Q: What surface does this nanobody cover on its target, 4-oxalocrotonate tautomerase from Cyanophyceae?

The target sequence is: MPLINIRTVKGLLDEDKKQELYQRITELMVEIEGGGDPDFKKYVWILLEEHDASDWSISGVTLTEQTVREIKGKLV

The starting nanobody is: QVQLQESGGGLVQAGGSLRLSCAASGSVSSVNLRTWYRQAPGKQREWVATMTSGGTTNYASSVEGRFTLSRDNAKNTVYLQMNSLKPEDTAVYYCNLWQGSSDYWGQGTQVTVSS

Co-folded model of the target and the binder:
């Protein structure tokens, strides 16, 4: 049973985007691991973990809310 | 809610072709998984073909090369082109739409292939 663990910064995904993410990842697992058979959906587990920007360090630099806003602005 | 209506079933001689349609109405999302199943009398339901939201198609080995899925997004309709039909393809064909954690089913359409 595949587990897809998604760890991301809080603020980039609203509820509609989360639901779309779950649907599309499940479809991908059905296609690739399940051979296209939708019965495979019942084996796909997804855990989404959102963390505040201040809990992230990239190259020793702590992310800020401004960093998140800049990323979101580029995702038009 | 979503409603599905299958059509295009019927009686055909072996080697013939049929095209099934599955029209979806109601609150249909652009992100959905479209699947055909079939069930012959006394047998378990069998997966036939699936189309992902992105348009990728997959087929059961028993129909690959003979059946082709396509879709018309403007009509929320998927089509199953069934060529080189065999008596073993005789079944009630059901379409399914999966979105938002819910499965929606049509009523089924009978396909009968005579030898």
């Amino acid at each position: 049973m595949p587990l897809i663990n998604i760890r991301t910064v809080k603020g980039l995904l609203d509820e509609d985007k989360k639901q779309e993410l779950y649907q599309r990842i499940t479809e991908l697992m059905v296609e690739i691991e399940g051979g296209g058979d939708p019965d495979f959906k019942k084996y796909v587990w997804i855990l989404l973990e959102e963390h505040d920007a201040s809990d992230w360090s990239i190259s020793g630099v702590t992310l800020t809310e401004q960093t998140v806003r800049e990323i979101k602005g580029k995702l038009v | 809610q979503v409603q599905l209506q299958e059509s295009g079933g019927g009686l055909v001689q072996a080697g013939g072709s049929l095209r099934l349609s599955c029209a979806a109405s109601g609150s249909v999302s652009s992100v959905n998984l479209r699947t055909w199943y079939r069930q012959a009398p006394g047998k378990q339901r069998e997966w036939v073909a699936t189309m992902t939201s992105g348009g990728t198609t997959n087929y059961a080995s028993s129909v690959e090369g003979r059946f082709t899925l396509s879709r018309d997004n403007a009509k929320n309709t998927v089509y199953l082109q069934m060529n080189s039909l065999k008596p073993e393809d005789t079944a009630v064909y059901y379409c399914n739409l999966w979105q938002g954690s819910s499965d929606y089913w049509g009523q089924g359409t009978q396909v009968t292939v005579s030898s």

A: It covers a helical face running from Q19 to E31, a loop of G35, G36 and D37, and the helical residues P38 and K41 beyond it. The nanobody meets this patch with all three CDR loops and its framework residue W47. Numbering is sequential along each chain rather than by an antibody scheme. All structures and binding effects here are computed, not measured.

Q: Which way does the predicted affinity move with S101D in the binder?

A: It stays about where it is. Neither serine nor aspartate at this CDR3 position keeps a lasting contact with the target, so the added charge apparently has no partner. The starting sequence remains the working design.

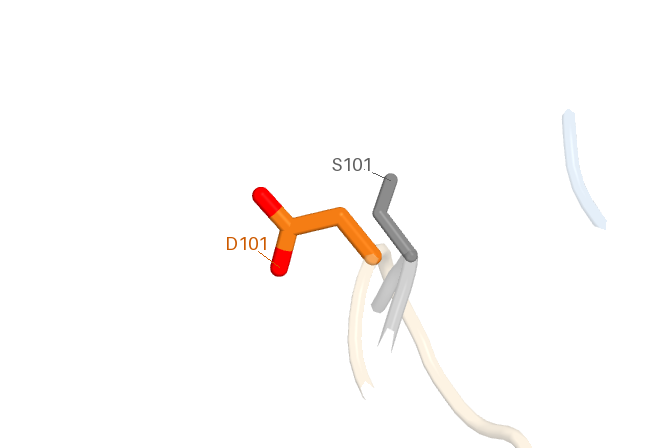
S101D is shown with the old side chain gray and the new one orange; target residues, blue in close-ups, are too distant to appear here. Throughout, dashed lines are the polar contacts of just the one model drawn; the description keeps to bonds found in a majority of the models.

Q: Is the S53Y variant predicted to bind more strongly?

A: No, it appears to bind far more weakly. The binder's S53, in CDR2, hydrogen-bonds to target E27 through both backbone and side chain. With tyrosine, the complex has no reliable predicted arrangement. Its hydroxyl lies much farther from the backbone, probably too far to reproduce that paired grip.

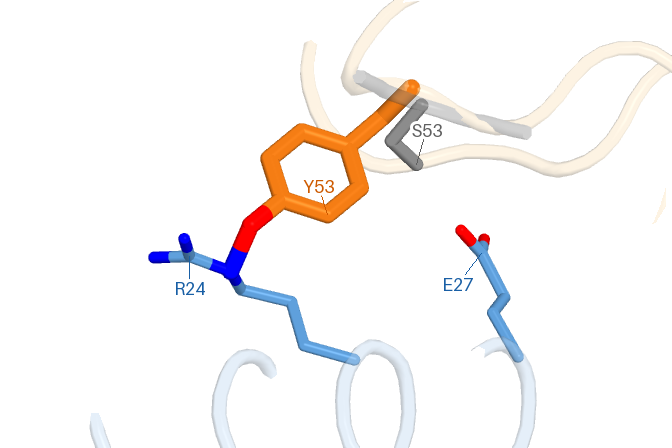
S53Y is shown with target residues R24 and E27.

Q: Would you call T35I with S53K better, worse or a tie?

A: Worse, by a wide predicted margin. Before the changes, the binder's T35 in CDR1 rests against target P38, and its S53 bonds to E27; afterward, the contacts are uncertain. Lysine might seem a natural partner for glutamate, but opposite charge does not rescue this pair.

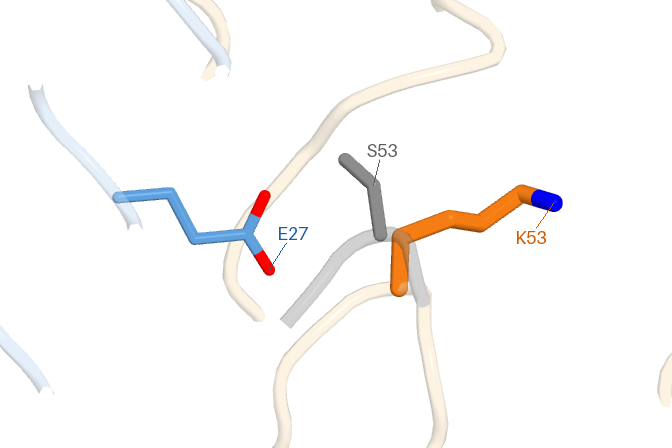
S53K is shown with target residue E27.

Q: What do W98N and D103L together do to binding?

A: Predicted binding becomes much weaker. In CDR3, W98 lies against target Q23, T26 and K41 and bonds to Q23 through its backbone, while D103 forms a salt bridge with K41. The variant cannot be placed with confidence, and losing either the broad ring or the charge could be responsible.

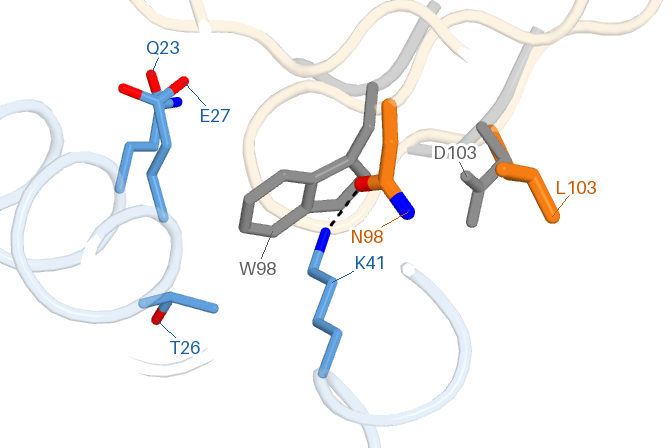
W98N and D103L are shown with target Q23, T26, E27 and K41.

Q: Where does affinity go with N32W and S53Y?

A: Sharply downward, in the prediction. The binder's N32 in CDR1 only grazes target Q23 and E27, and where the two new rings would sit is unresolved. Since S53Y is already damaging alone, this says little about the tryptophan.

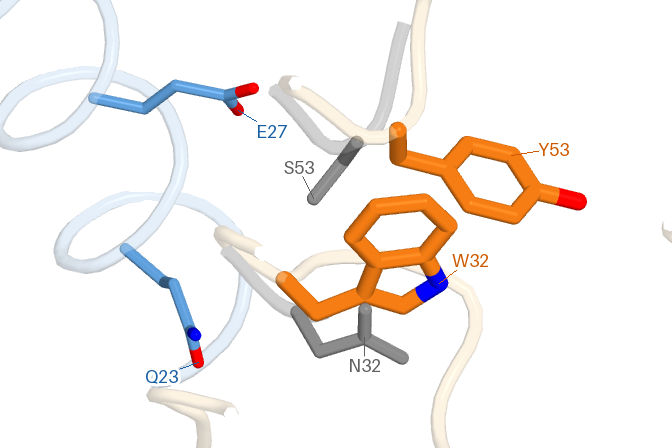
S53Y and N32W are shown with target Q23 and E27.

Q: Is T35K expected to strengthen binding?

A: No, it is expected to weaken it greatly. The binder's compact threonine touches target P38, whereas the lysine variant has no dependable fit. A long, charged side chain may be hard to accommodate against proline, especially with the target's positive K41 nearby.

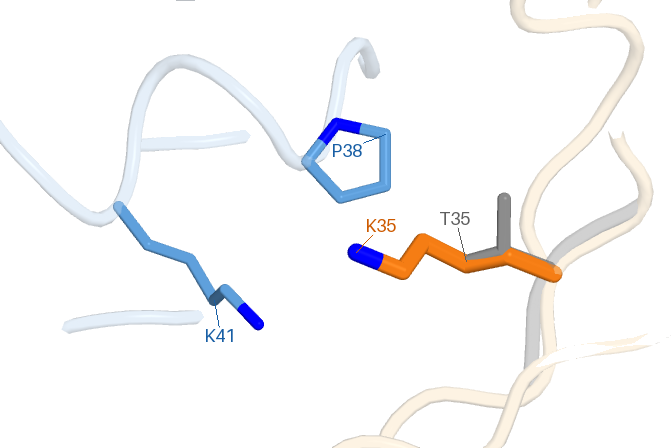
T35K, laid onto the earlier design's pose, is shown with target P38 and K41.

Q: How does W98Y rate: better, worse or tied?

A: Far worse, as computed. Tryptophan's contacts with target Q23, T26 and K41 give way to an uncertain binding mode. This lone change suggests that being aromatic is not enough here, and that the larger double ring is needed to span those side chains.

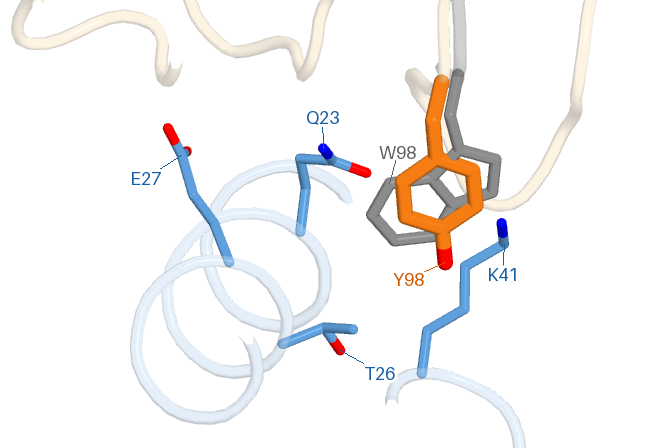
W98Y is shown with target Q23, T26, E27 and K41.

Q: What follows from combining S53Y and W98Q?

A: Modelled binding becomes much weaker. The binder gives up both the serine that bonds to target E27 and the ring that covers Q23, T26 and K41, and no clear arrangement emerges. Glutamine's own effect cannot be separated from tyrosine's. The working design is still the starting sequence.

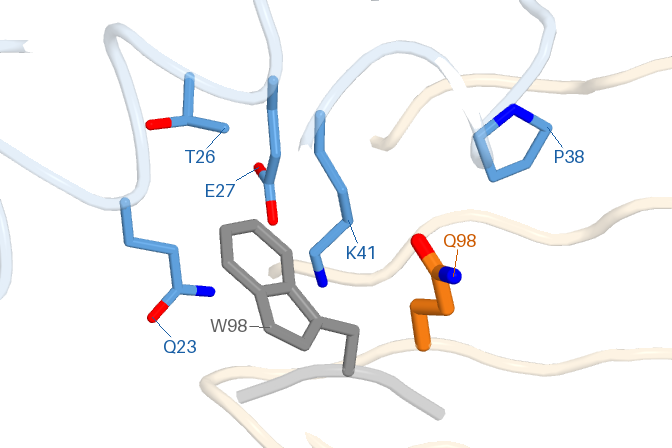
W98Q is shown with target Q23, T26, E27, P38 and K41.

Q: In which direction do S53T and G100K move the affinity?

A: Upward, by prediction. The binder's T53 keeps both hydrogen bonds to target E27, as threonine holds its hydroxyl at the same reach as serine. In CDR3, K100 only brushes target Q23, just as glycine does. These contacts do not explain the gain, and neither change can take sole credit. Both enter the working design.

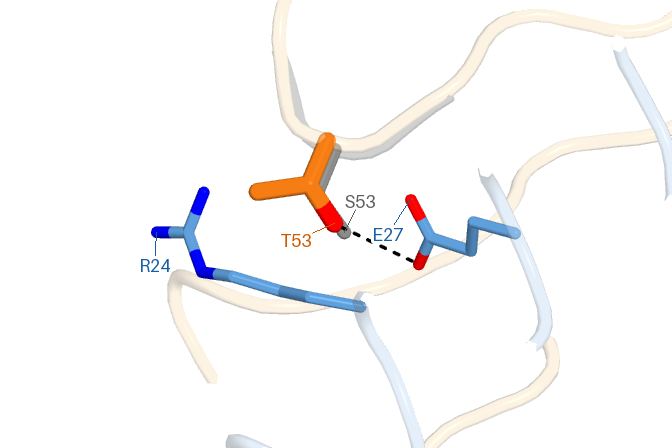
S53T is shown with target R24 and E27.

Q: Is T56S predicted to bind more strongly than that design?

A: Yes, it appears to. At this CDR2 position threonine leans on target E31, while serine makes only faint contact, and the binder's N58 gains a contact with target G35. Removing a methyl group may let CDR2 settle closer to the target's loop. S56 is carried forward.

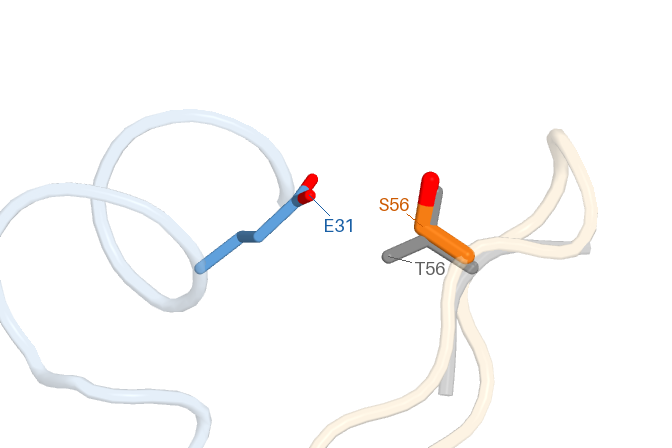
T56S is shown with target residue E31.

Q: Better, worse or a tie for T53G with N58L?

A: Much worse, according to the prediction. The binder's G53 keeps the backbone hydrogen bond to target E27 but has no side chain to make the other. Also in CDR2, L58 retains asparagine's contacts with target G35 and G36 and adds E31. The missing hydroxyl is a plausible cause, though a greasy leucine beside glutamate may also cost something.

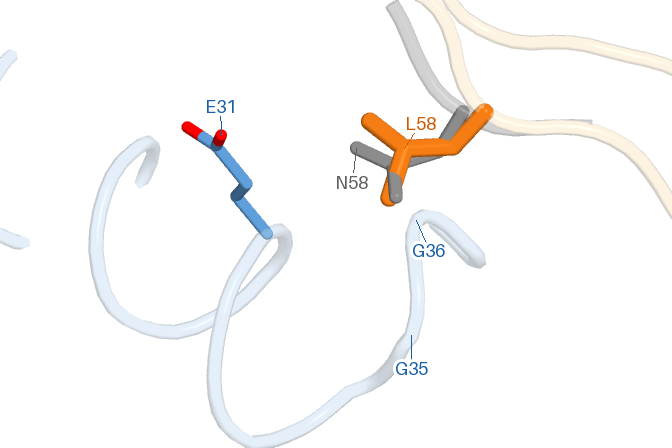
N58L is shown with target E31, G35 and G36.

Q: How do T53N and S56G affect binding?

A: It is predicted to become far weaker. The binder's N53 keeps only the backbone bond to target E27, and G56, like serine, hardly reaches E31. Elsewhere, binder N32 gains contact and a hydrogen bond with E27, and binder T52 meets E31. However, binder V31 loses target E20 and Q23, and W98 loses its backbone bond to Q23. The binder seems to trade away part of its hold on one end of the helix.

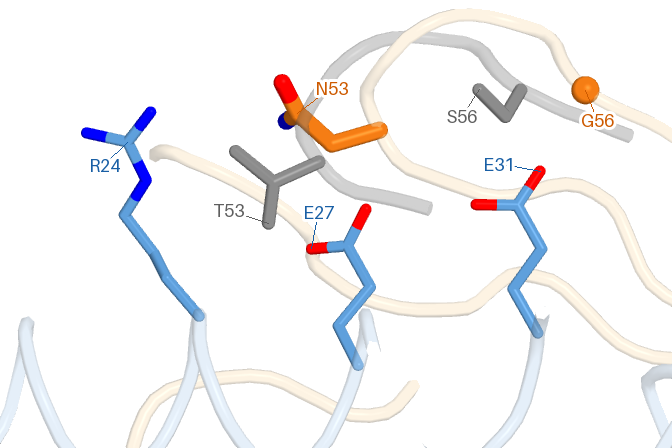
T53N and S56G are shown with target R24, E27 and E31.

Q: Which way does affinity shift with N32Y and D103F?

A: The computed affinity falls steeply. Binder N32 has only glancing contact with target Q23 and E27, but D103 pairs with K41, and phenylalanine cannot form that salt bridge. The new contacts are unresolved, so blaming the lost charge is an inference.

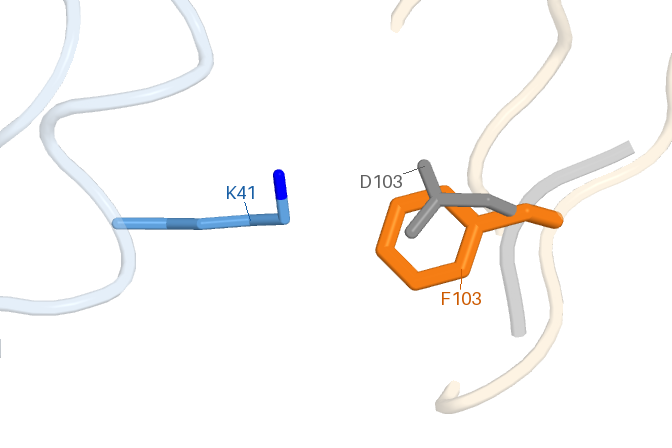
D103F is shown with target residue K41.

Q: Should K100S with D103Y bind more strongly?

A: No, it is predicted to bind much more weakly. The binder's K100 has little contact with target Q23 to lose, whereas replacing D103 again removes the partner of target K41. No trustworthy placement emerges, and tyrosine's neutral hydroxyl is probably a poor substitute for a carboxylate.

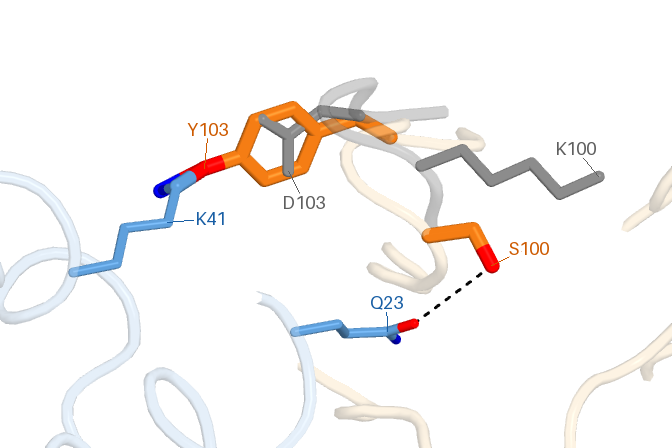
D103Y and K100S are shown with target Q23 and K41.

Q: Is L33I with D103F better, worse or level?

A: Far worse in predicted binding. The binder's L33 in CDR1 sits against target E27 and P38, and the variant's geometry is uncertain. Isoleucine branches closer to the backbone and may fit differently, but the salt bridge to target K41 is removed too, so isoleucine cannot be judged alone.

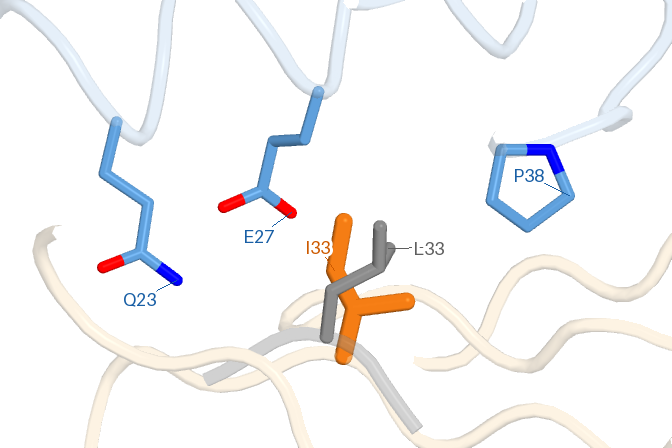
L33I is shown with target Q23, E27 and P38.

Q: What is the consequence of L33M with T52Y?

A: Predicted binding becomes stronger. The binder's M33 preserves leucine's contacts with target E27 and P38. In CDR2, T52 touches only E27, while Y52 extends across target E27, V30 and E31. The binder's framework also gains: Y37 meets P38, and W47 hydrogen-bonds to the backbone of G36. The ring plausibly covers more helix while flexible methionine adapts, although their effects are not separated. Both changes are kept.

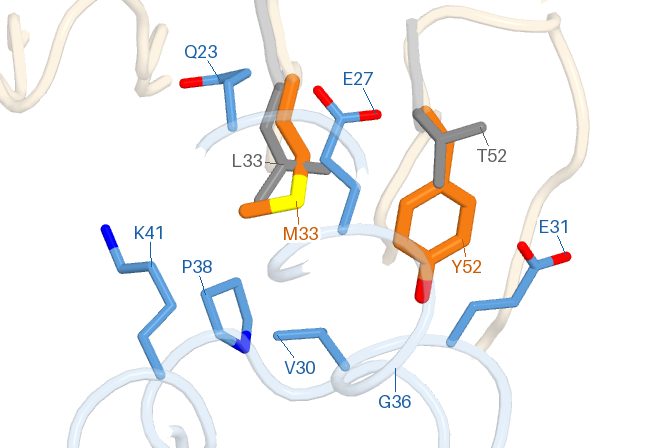
L33M and T52Y are shown with target residues including E27, V30, E31 and P38.

Q: Which design comes out best overall?

A: The one carrying L33M, T52Y, S53T, T56S and G100K. It is predicted to bind far better than the start, with moderate confidence in the modelled interface, where its S56 now hydrogen-bonds to target E31.

Its sequence is: QVQLQESGGGLVQAGGSLRLSCAASGSVSSVNMRTWYRQAPGKQREWVATMYTGGSTNYASSVEGRFTLSRDNAKNTVYLQMNSLKPEDTAVYYCNLWQKSSDYWGQGTQVTVSS

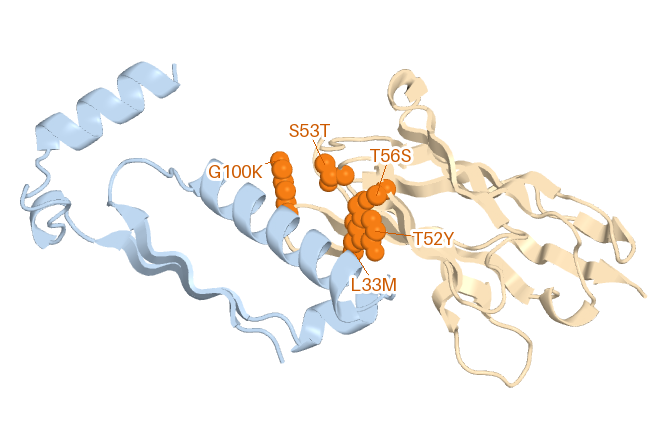
The final complex is shown with the target pale blue, the binder pale orange and the side chains that differ from the start as orange spheres.

Q: So what does this target want from a binder?

A: The predictions favor tryptophan at binder position 98, spanning target Q23, T26 and K41, and a short hydroxyl side chain at 53, gripping E27 together with the backbone. They also favor aspartate at 103 opposite K41, though every replacement there comes with another change.

Around those anchors, they favor a small serine at 56 and the pairing of methionine at 33 with tyrosine at 52. The binder's V31 covers target E20, Q23 and R24, while its T35, Y37, W47, T50 and N58 hold the stretch from G35 to P38.

The clearest things to avoid are tyrosine at 53 or 98 and lysine at 35, each predicted to be very costly alone. Variants that lose the hydroxyl at 53 or the charge at 103 also fare badly, and extra contacts elsewhere are no guarantee of making up for a weakened anchor.